The target is a TerD domain-containing protein.

Target sequence: MELNLSKDTLMLDLTKVSPSLTRLRGALNWELHPMASKGHEFDLDIFMFLTSNGSIQGDMKNVCFFNNKDCYNGAVVLPRDNRNGADTAGQDDEEIFVEIGKIPAHIDKVEHFVFLHDAVTRQQDLSMISGGSFKLYDQDNKLLAEYKLQQFVNHTALHVGTLQRTADGWGFQPMGESAAANPNQVLQAFA

Starting minibinder sequence: SEEEILRRPLTDREMYLAMRVTLLRAKAKRLLAAVEDERTKARLREHLRIFNSMDPYRRYSEETLNEIKRDVDRFEAEYVRLARAAGRPPQ

In silico complex, binder last:
Amino acid sequence: MELNLSKDTLMLDLTKVSPSLTRLRGALNWELHPMASKGHEFDLDIFMFLTSNGSIQGDMKNVCFFNNKDCYNGAVVLPRDNRNGADTAGQDDEEIFVEIGKIPAHIDKVEHFVFLHDAVTRQQDLSMISGGSFKLYDQDNKLLAEYKLQQFVNHTALHVGTLQRTADGWGFQPMGESAAANPNQVLQAFA
Amino acid sequence: SEEEILRRPLTDREMYLAMRVTLLRAKAKRLLAAVEDERTKARLREHLRIFNSMDPYRRYSEETLNEIKRDVDRFEAEYVRLARAAGRPPQ
């Protein structure tokens, strides 16, 4: 089922579509316009914010990123060494792993953000993306949803979506909103 | 302008330190509001003065970054003690 990565897309009820869900894998793939590269790689840095009532409660342990790749002993994990020659051939791609049952009870949202690495120096922005998707898989690699990337403007940050507790379990709200922001500016909204 | 500031890249180290200051400023403000002991309040105000002076959009010299980092590390080391003295969890 192909949907738009947009705040207007209906939240996916993960508990309904995957009642036995234990591990959620998010895979972000992107394509660039021809000749978009300025001699630099196009890299998206993943930042996950684990929040309680909109706040990371003053603690960097609640931010999963390059300098803290494993939150709460495996609850939210970024791959540690994904630069192998065994990467997907010719595709740009990032992965995020969430063990639903390991998320502490007080954490009610896991915010999914990406930031364009070193954008000013590399003269890059998100408008260089020509297409791609964000896909959600369960622990058995069953595709739960595929959200198509929309066209972005001259921005550097993307709110991919929000994994959040619901009355009956968990849901994923796609967002697809962009901004001219660095990670610290986004962090201020959750401080 | 904010657009010019946003276009100045920070290294990973600079970004991480700026994020630590952002969070510790918030923690210090909350603790100051809860503390009754004047000596502890004075200590928190001193930390806040330092944190509030840091511009998160500015690049600093290596020497200045090291000074800021030492202040940040010191507050983190003290925070648990200061929170417990105020009757609050160390968070």

No binding measurements enter this account; every structure and outcome is a computed prediction.

The first variant carries D12I, in helix 2 of the binder, where Asp12 lies against the target's Phe66. In the prediction, this looks like a large step backward, and the starting design remains the incumbent. The variant cannot be placed reliably on the target, so the cause is uncertain, but a branched hydrocarbon may be a poor substitute for a small carboxylate here.

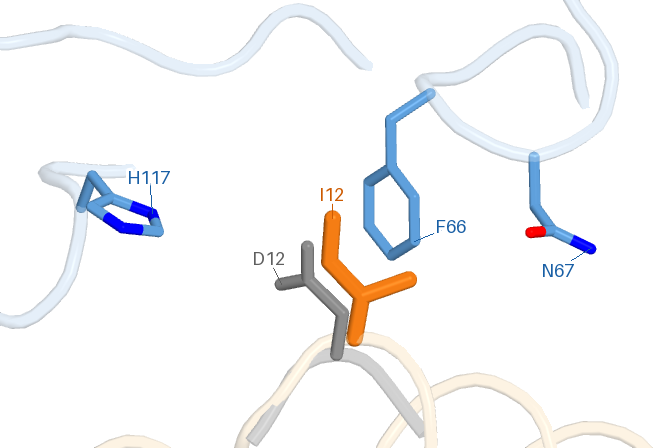
D12I overlaid on the earlier pose, with the old side chain in gray, the new one in orange and target residues Phe66, Asn67 and His117 in blue. Dashes in these pictures mark polar contacts in a single prediction; the description keeps to bonds found in a majority of the models.

I5L/M15L changes Ile5 in helix 1, which has no persistent target contact, and Met15 in helix 2, which touches the target's Asn182, Pro183 and Asn184. The predicted consequence is strengthened binding, and this variant becomes the incumbent. Leu5 also lacks a steady partner, Leu15 rests on the target's Phe66 and Pro183, and binder Asp12 gains a salt bridge to target Arg83. The more compact leucine may fit this hydrophobic patch better, although neither substitution is tested alone.

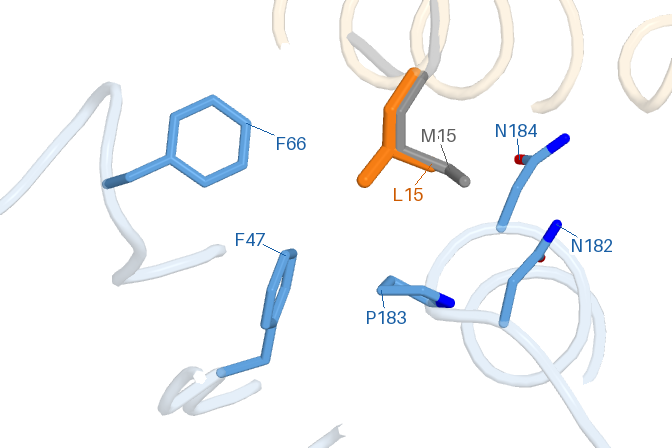
M15L with target residues Phe47, Phe66, Asn182, Pro183 and Asn184.

P56K replaces a helix 3 proline that only grazes the target's Asn184. Binding is computed to improve relative to the incumbent, and the substitution is carried forward. Lys56 makes no lasting target contact. Elsewhere, binder Leu15 and Gln91 pick up target Asn184 and Asp59, respectively, while binder Tyr16 loses target Asn67. The benefit is probably indirect, perhaps because removing proline lets the helix settle differently.

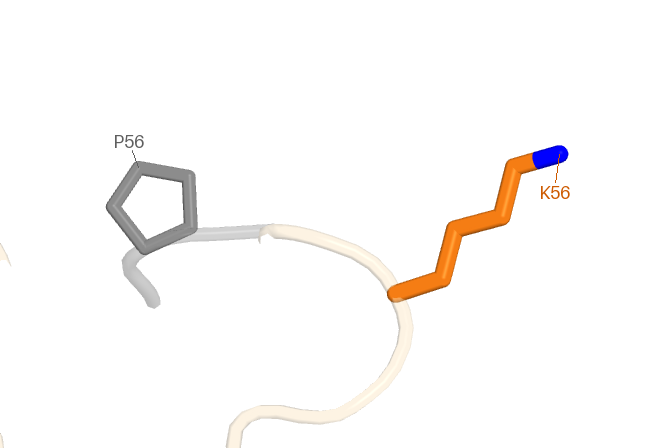
P56K, with the old binder overlaid on the new pose and no target residue near enough to draw.

L15F puts an aromatic ring where Leu15 sits among the target's Phe47, Phe66, Pro183 and Asn184. This variant's affinity is estimated to be far lower than the incumbent's, so leucine stays. No dependable binding geometry emerges; the ring may be too large and rigid for the space.

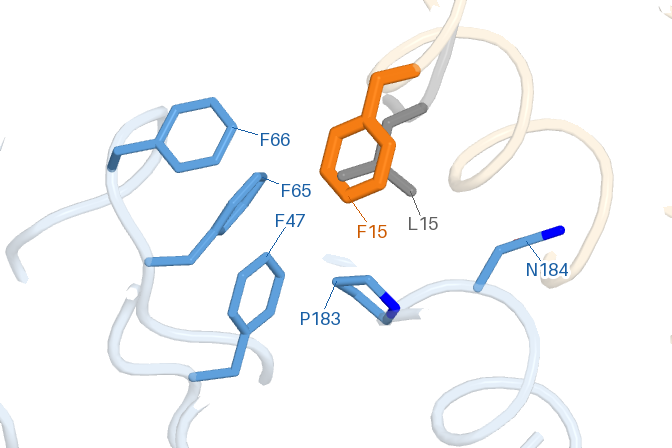
L15F with target residues Phe47, Phe65, Phe66, Pro183 and Asn184.

T22Y alters a helix 2 threonine that hydrogen-bonds to the target's Asn184 and leans on its Leu187 and Gln188. Where this substitution is made, predicted affinity falls steeply, and Thr22 is retained. The modelled complex is too uncertain to assign contacts. Tyrosine plausibly carries its hydroxyl too far out to keep the hydrogen bond, while crowding the target helix.

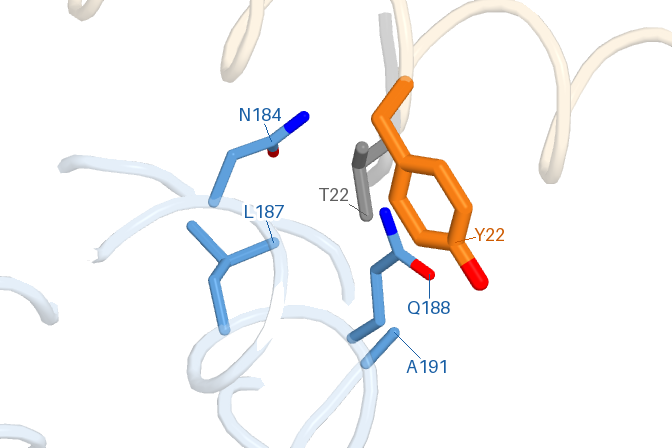
T22Y with target residues Asn184, Leu187, Gln188 and Ala191.

M19F exchanges the helix 2 methionine nestled against the target's Phe47, Met60, Asn184 and Leu187. As modelled, the variant looks like a major setback, and it is dropped. Phe19 keeps those partners and adds target Phe65 and Pro183; binder Ala18 reaches target Asn184, and binder Gln91 leaves target Asp59. The broader contact does not explain the result, but a rigid ring may fit less comfortably than flexible methionine.

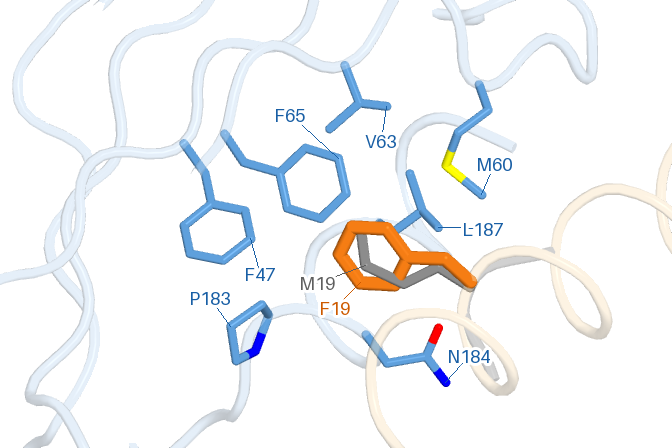
M19F with target residues Phe47, Met60, Val63, Phe65, Pro183, Asn184 and Leu187.

D12M removes the aspartate that now both touches target Phe66 and pairs with target Arg83. The expected consequence is weakened binding, and the incumbent stands. Met12 meets the target's Phe66 and His117 but cannot form the salt bridge, while binder Leu15 and Gln91 lose target Phe66 and Asp59, respectively. Nonpolar contact apparently does not make up for the carboxylate.

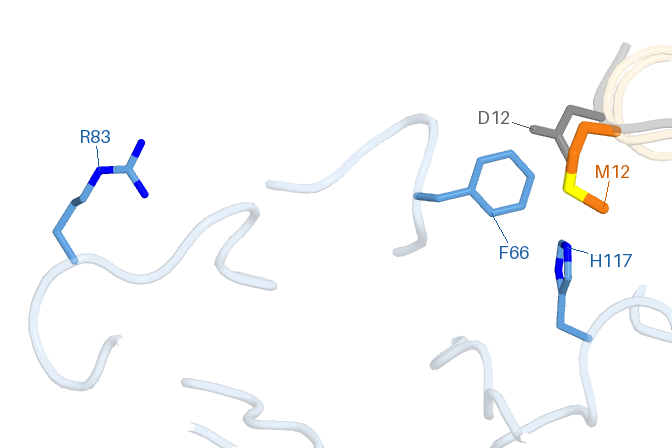
D12M with target residues Phe66, Arg83 and His117.

Y16Q places an amide in helix 2, where Tyr16 lies on the target's Met60 and Phe65. The prediction is for much weaker binding than the incumbent's, and tyrosine is kept. Gln16 hydrogen-bonds to target Asn67 but gives up both hydrophobic partners, suggesting that covering this nonpolar surface matters more than the added polar bond.

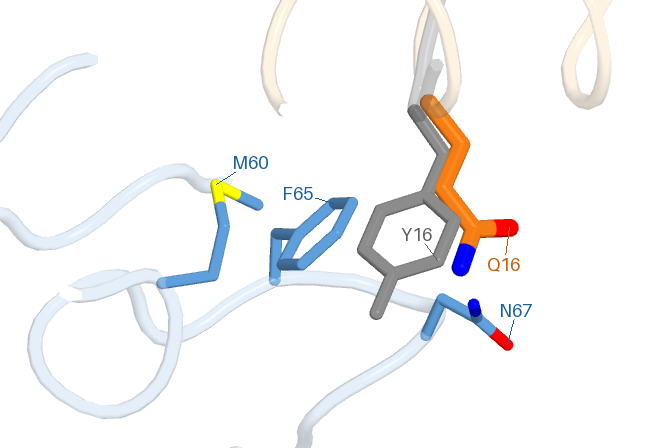
Y16Q with target residues Met60, Phe65 and Asn67.

Y16L swaps the same ring, beside target Met60 and Phe65, for an aliphatic side chain. Affinity is estimated to be close to that of the incumbent, which stays in place. Leu16 contacts the target's Phe65 and Asn67. Binder Met19 gains target Phe65 and a backbone hydrogen bond to target Asn184, which binder Ala18 now also touches, while binder Lys27 no longer rests against target Gly58. Taken with Y16Q, this suggests that position 16 needs hydrophobic bulk but not necessarily a ring.

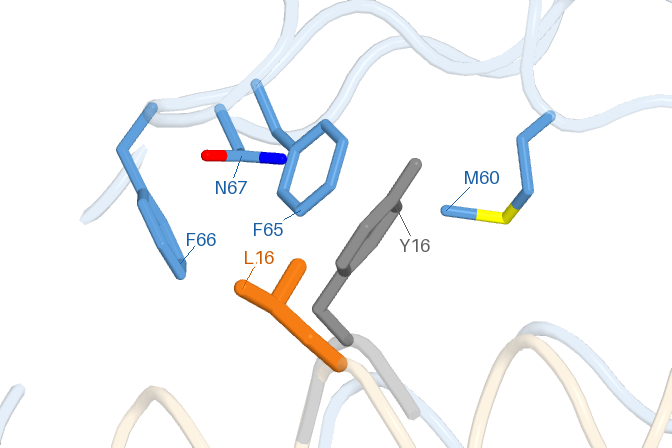
Y16L with target residues Met60, Phe65, Phe66 and Asn67.

D12G deletes the side chain that engages the target's Phe66 and Arg83. With this substitution, computed affinity slips, and Asp12 remains. Gly12 only brushes target Phe66 and Asn67, and binder Leu15 and Gln91 lose the same contacts as in D12M. Since isoleucine, methionine and glycine all fare worse, the missing carboxylate is a likelier common cause than size.

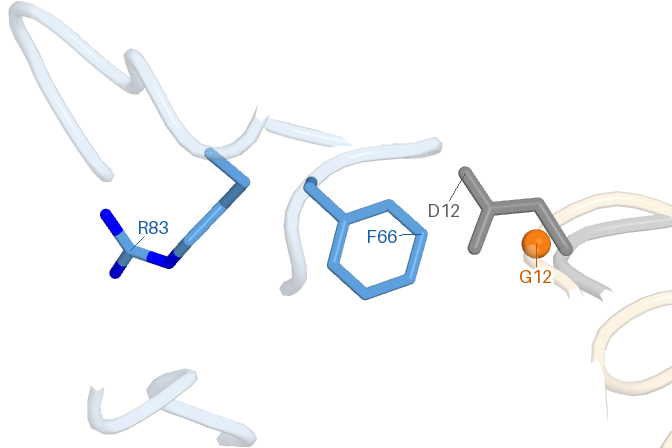
D12G with target residues Phe66 and Arg83.

L6E introduces a charge in helix 1, where Leu6 makes marginal contact with target Gln185. The prediction looks like a wash, and the substitution is not adopted. Glu6 finds no steady partner, and binder Gln91 parts from target Asp59. Both lost contacts seem to contribute little.

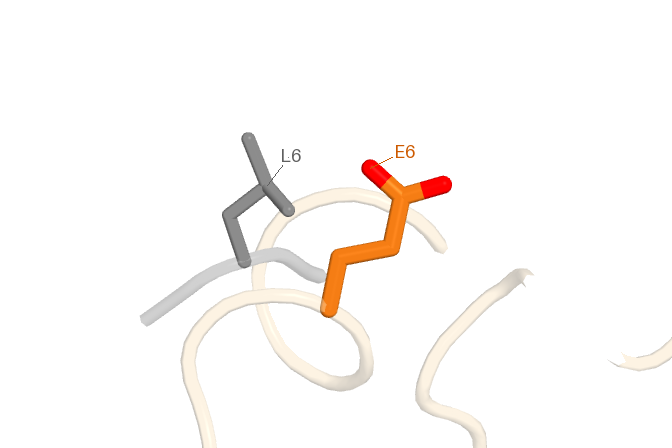
L6E, with the old binder overlaid on the new pose and no target residue within drawing range.

L15H sets an imidazole where leucine meets the target's Phe47, Phe66, Pro183 and Asn184. The modelled consequence is greatly weakened binding, leaving the incumbent unchanged. The variant has no trustworthy placement on the target. Histidine shares phenylalanine's flat, rigid shape and adds polarity, and either feature may suit this largely nonpolar patch poorly.

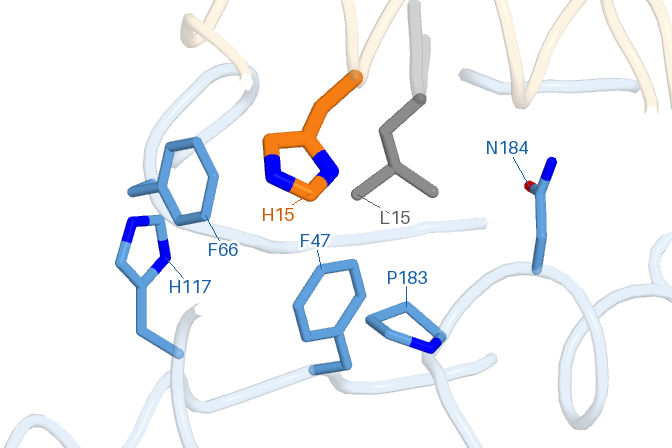
L15H with target residues Phe47, Phe66, His117, Pro183 and Asn184.

R7T/T64I changes Arg7 in helix 1, which skims target Val120, and Thr64 in helix 4, which has no regular target partner. Binding is predicted to be essentially unchanged relative to the incumbent, and neither substitution is kept. Neither Thr7 nor Ile64 holds a target contact, consistent with both positions being peripheral.

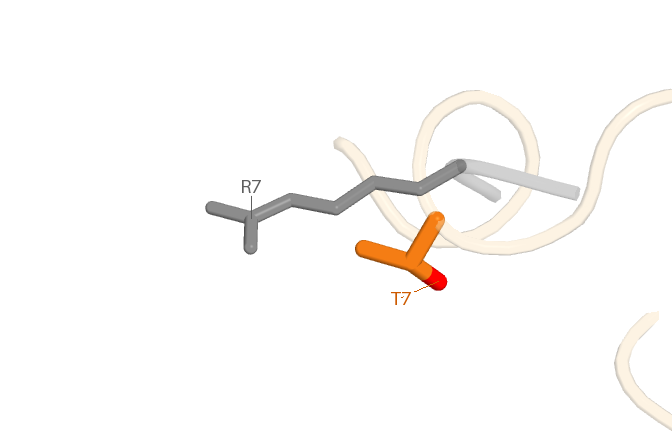
R7T, with no target residue close enough to show.

F75I trims a helix 4 phenylalanine that makes no sustained contact with the target. This variant's affinity is estimated to be higher than the incumbent's, and it takes over. Ile75 likewise stays off the interface, while binder Tyr16 loses target Phe65 and binder Lys27 loses its contact and hydrogen bond with the backbone of target Gly58. These losses do not account for the gain, which might reflect repacking within the binder.

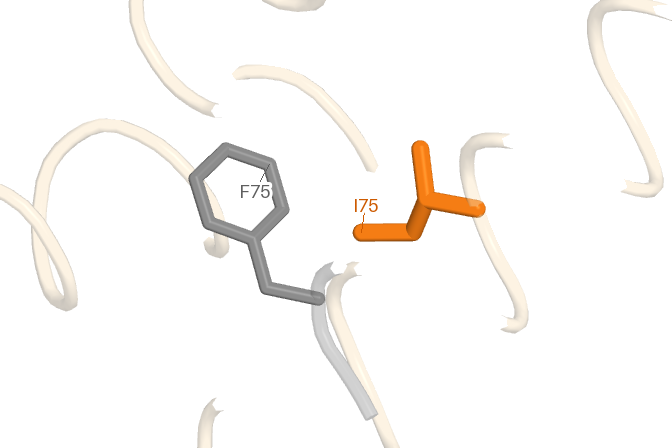
F75I, with the old binder overlaid on the new pose and no target residue near enough to appear.

M19E puts a carboxylate where methionine contacts the target's Phe47, Met60, Asn184 and Leu187. Where this change is made, predicted affinity drops sharply, and Met19 is retained. No reliable bound arrangement is found, but burying a charge among mostly hydrophobic side chains is likely to be costly.

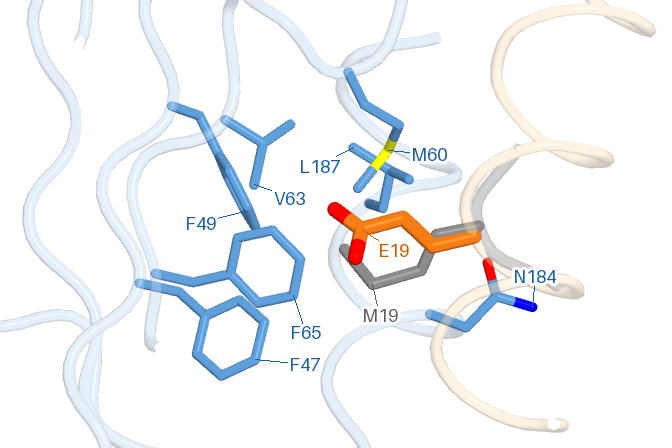
M19E overlaid on the earlier pose, with target residues Phe47, Phe49, Met60, Val63, Phe65, Asn184 and Leu187.

The best design overall is I5L/M15L/P56K/F75I, which has a confidently modelled interface and is predicted to bind far better than the starting design.

Final sequence: SEEELLRRPLTDRELYLAMRVTLLRAKAKRLLAAVEDERTKARLREHLRIFNSMDKYRRYSEETLNEIKRDVDRIEAEYVRLARAAGRPPQ

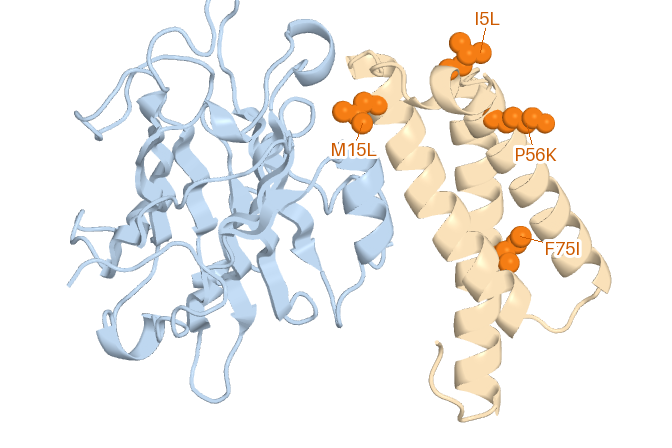
The final complex, with the target in pale blue, the binder in pale orange and side chains that differ from the start as orange spheres.

The predictions favor a binder whose helix 2 lays well-fitted hydrophobic side chains on the target. Position 15 does best with leucine against target Phe66 and Pro183, and position 19 with methionine against target Phe47, Met60, Asn184 and Leu187. Position 16 accepts tyrosine or leucine. Flanking these, the predictions prefer small polar residues: Thr22, hydrogen-bonded to target Asn184, and Asp12 beside target Phe66, although its salt bridge to target Arg83 is not seen in the final model.

Other final contacts are untested by substitution. Binder Leu23 lies among target Ile56, Asp59, Met60, Leu187 and Ala191, binder Ala26 and Arg30 engage target Ala191, and binder Lys69 forms a salt bridge with target Asp59. Away from the interface, the predictions favor lysine at binder position 56 and isoleucine at 75. They disfavor rings at 15, 19 and 22, a negative charge at 19, a polar amide at 16 and loss of the carboxylate at 12.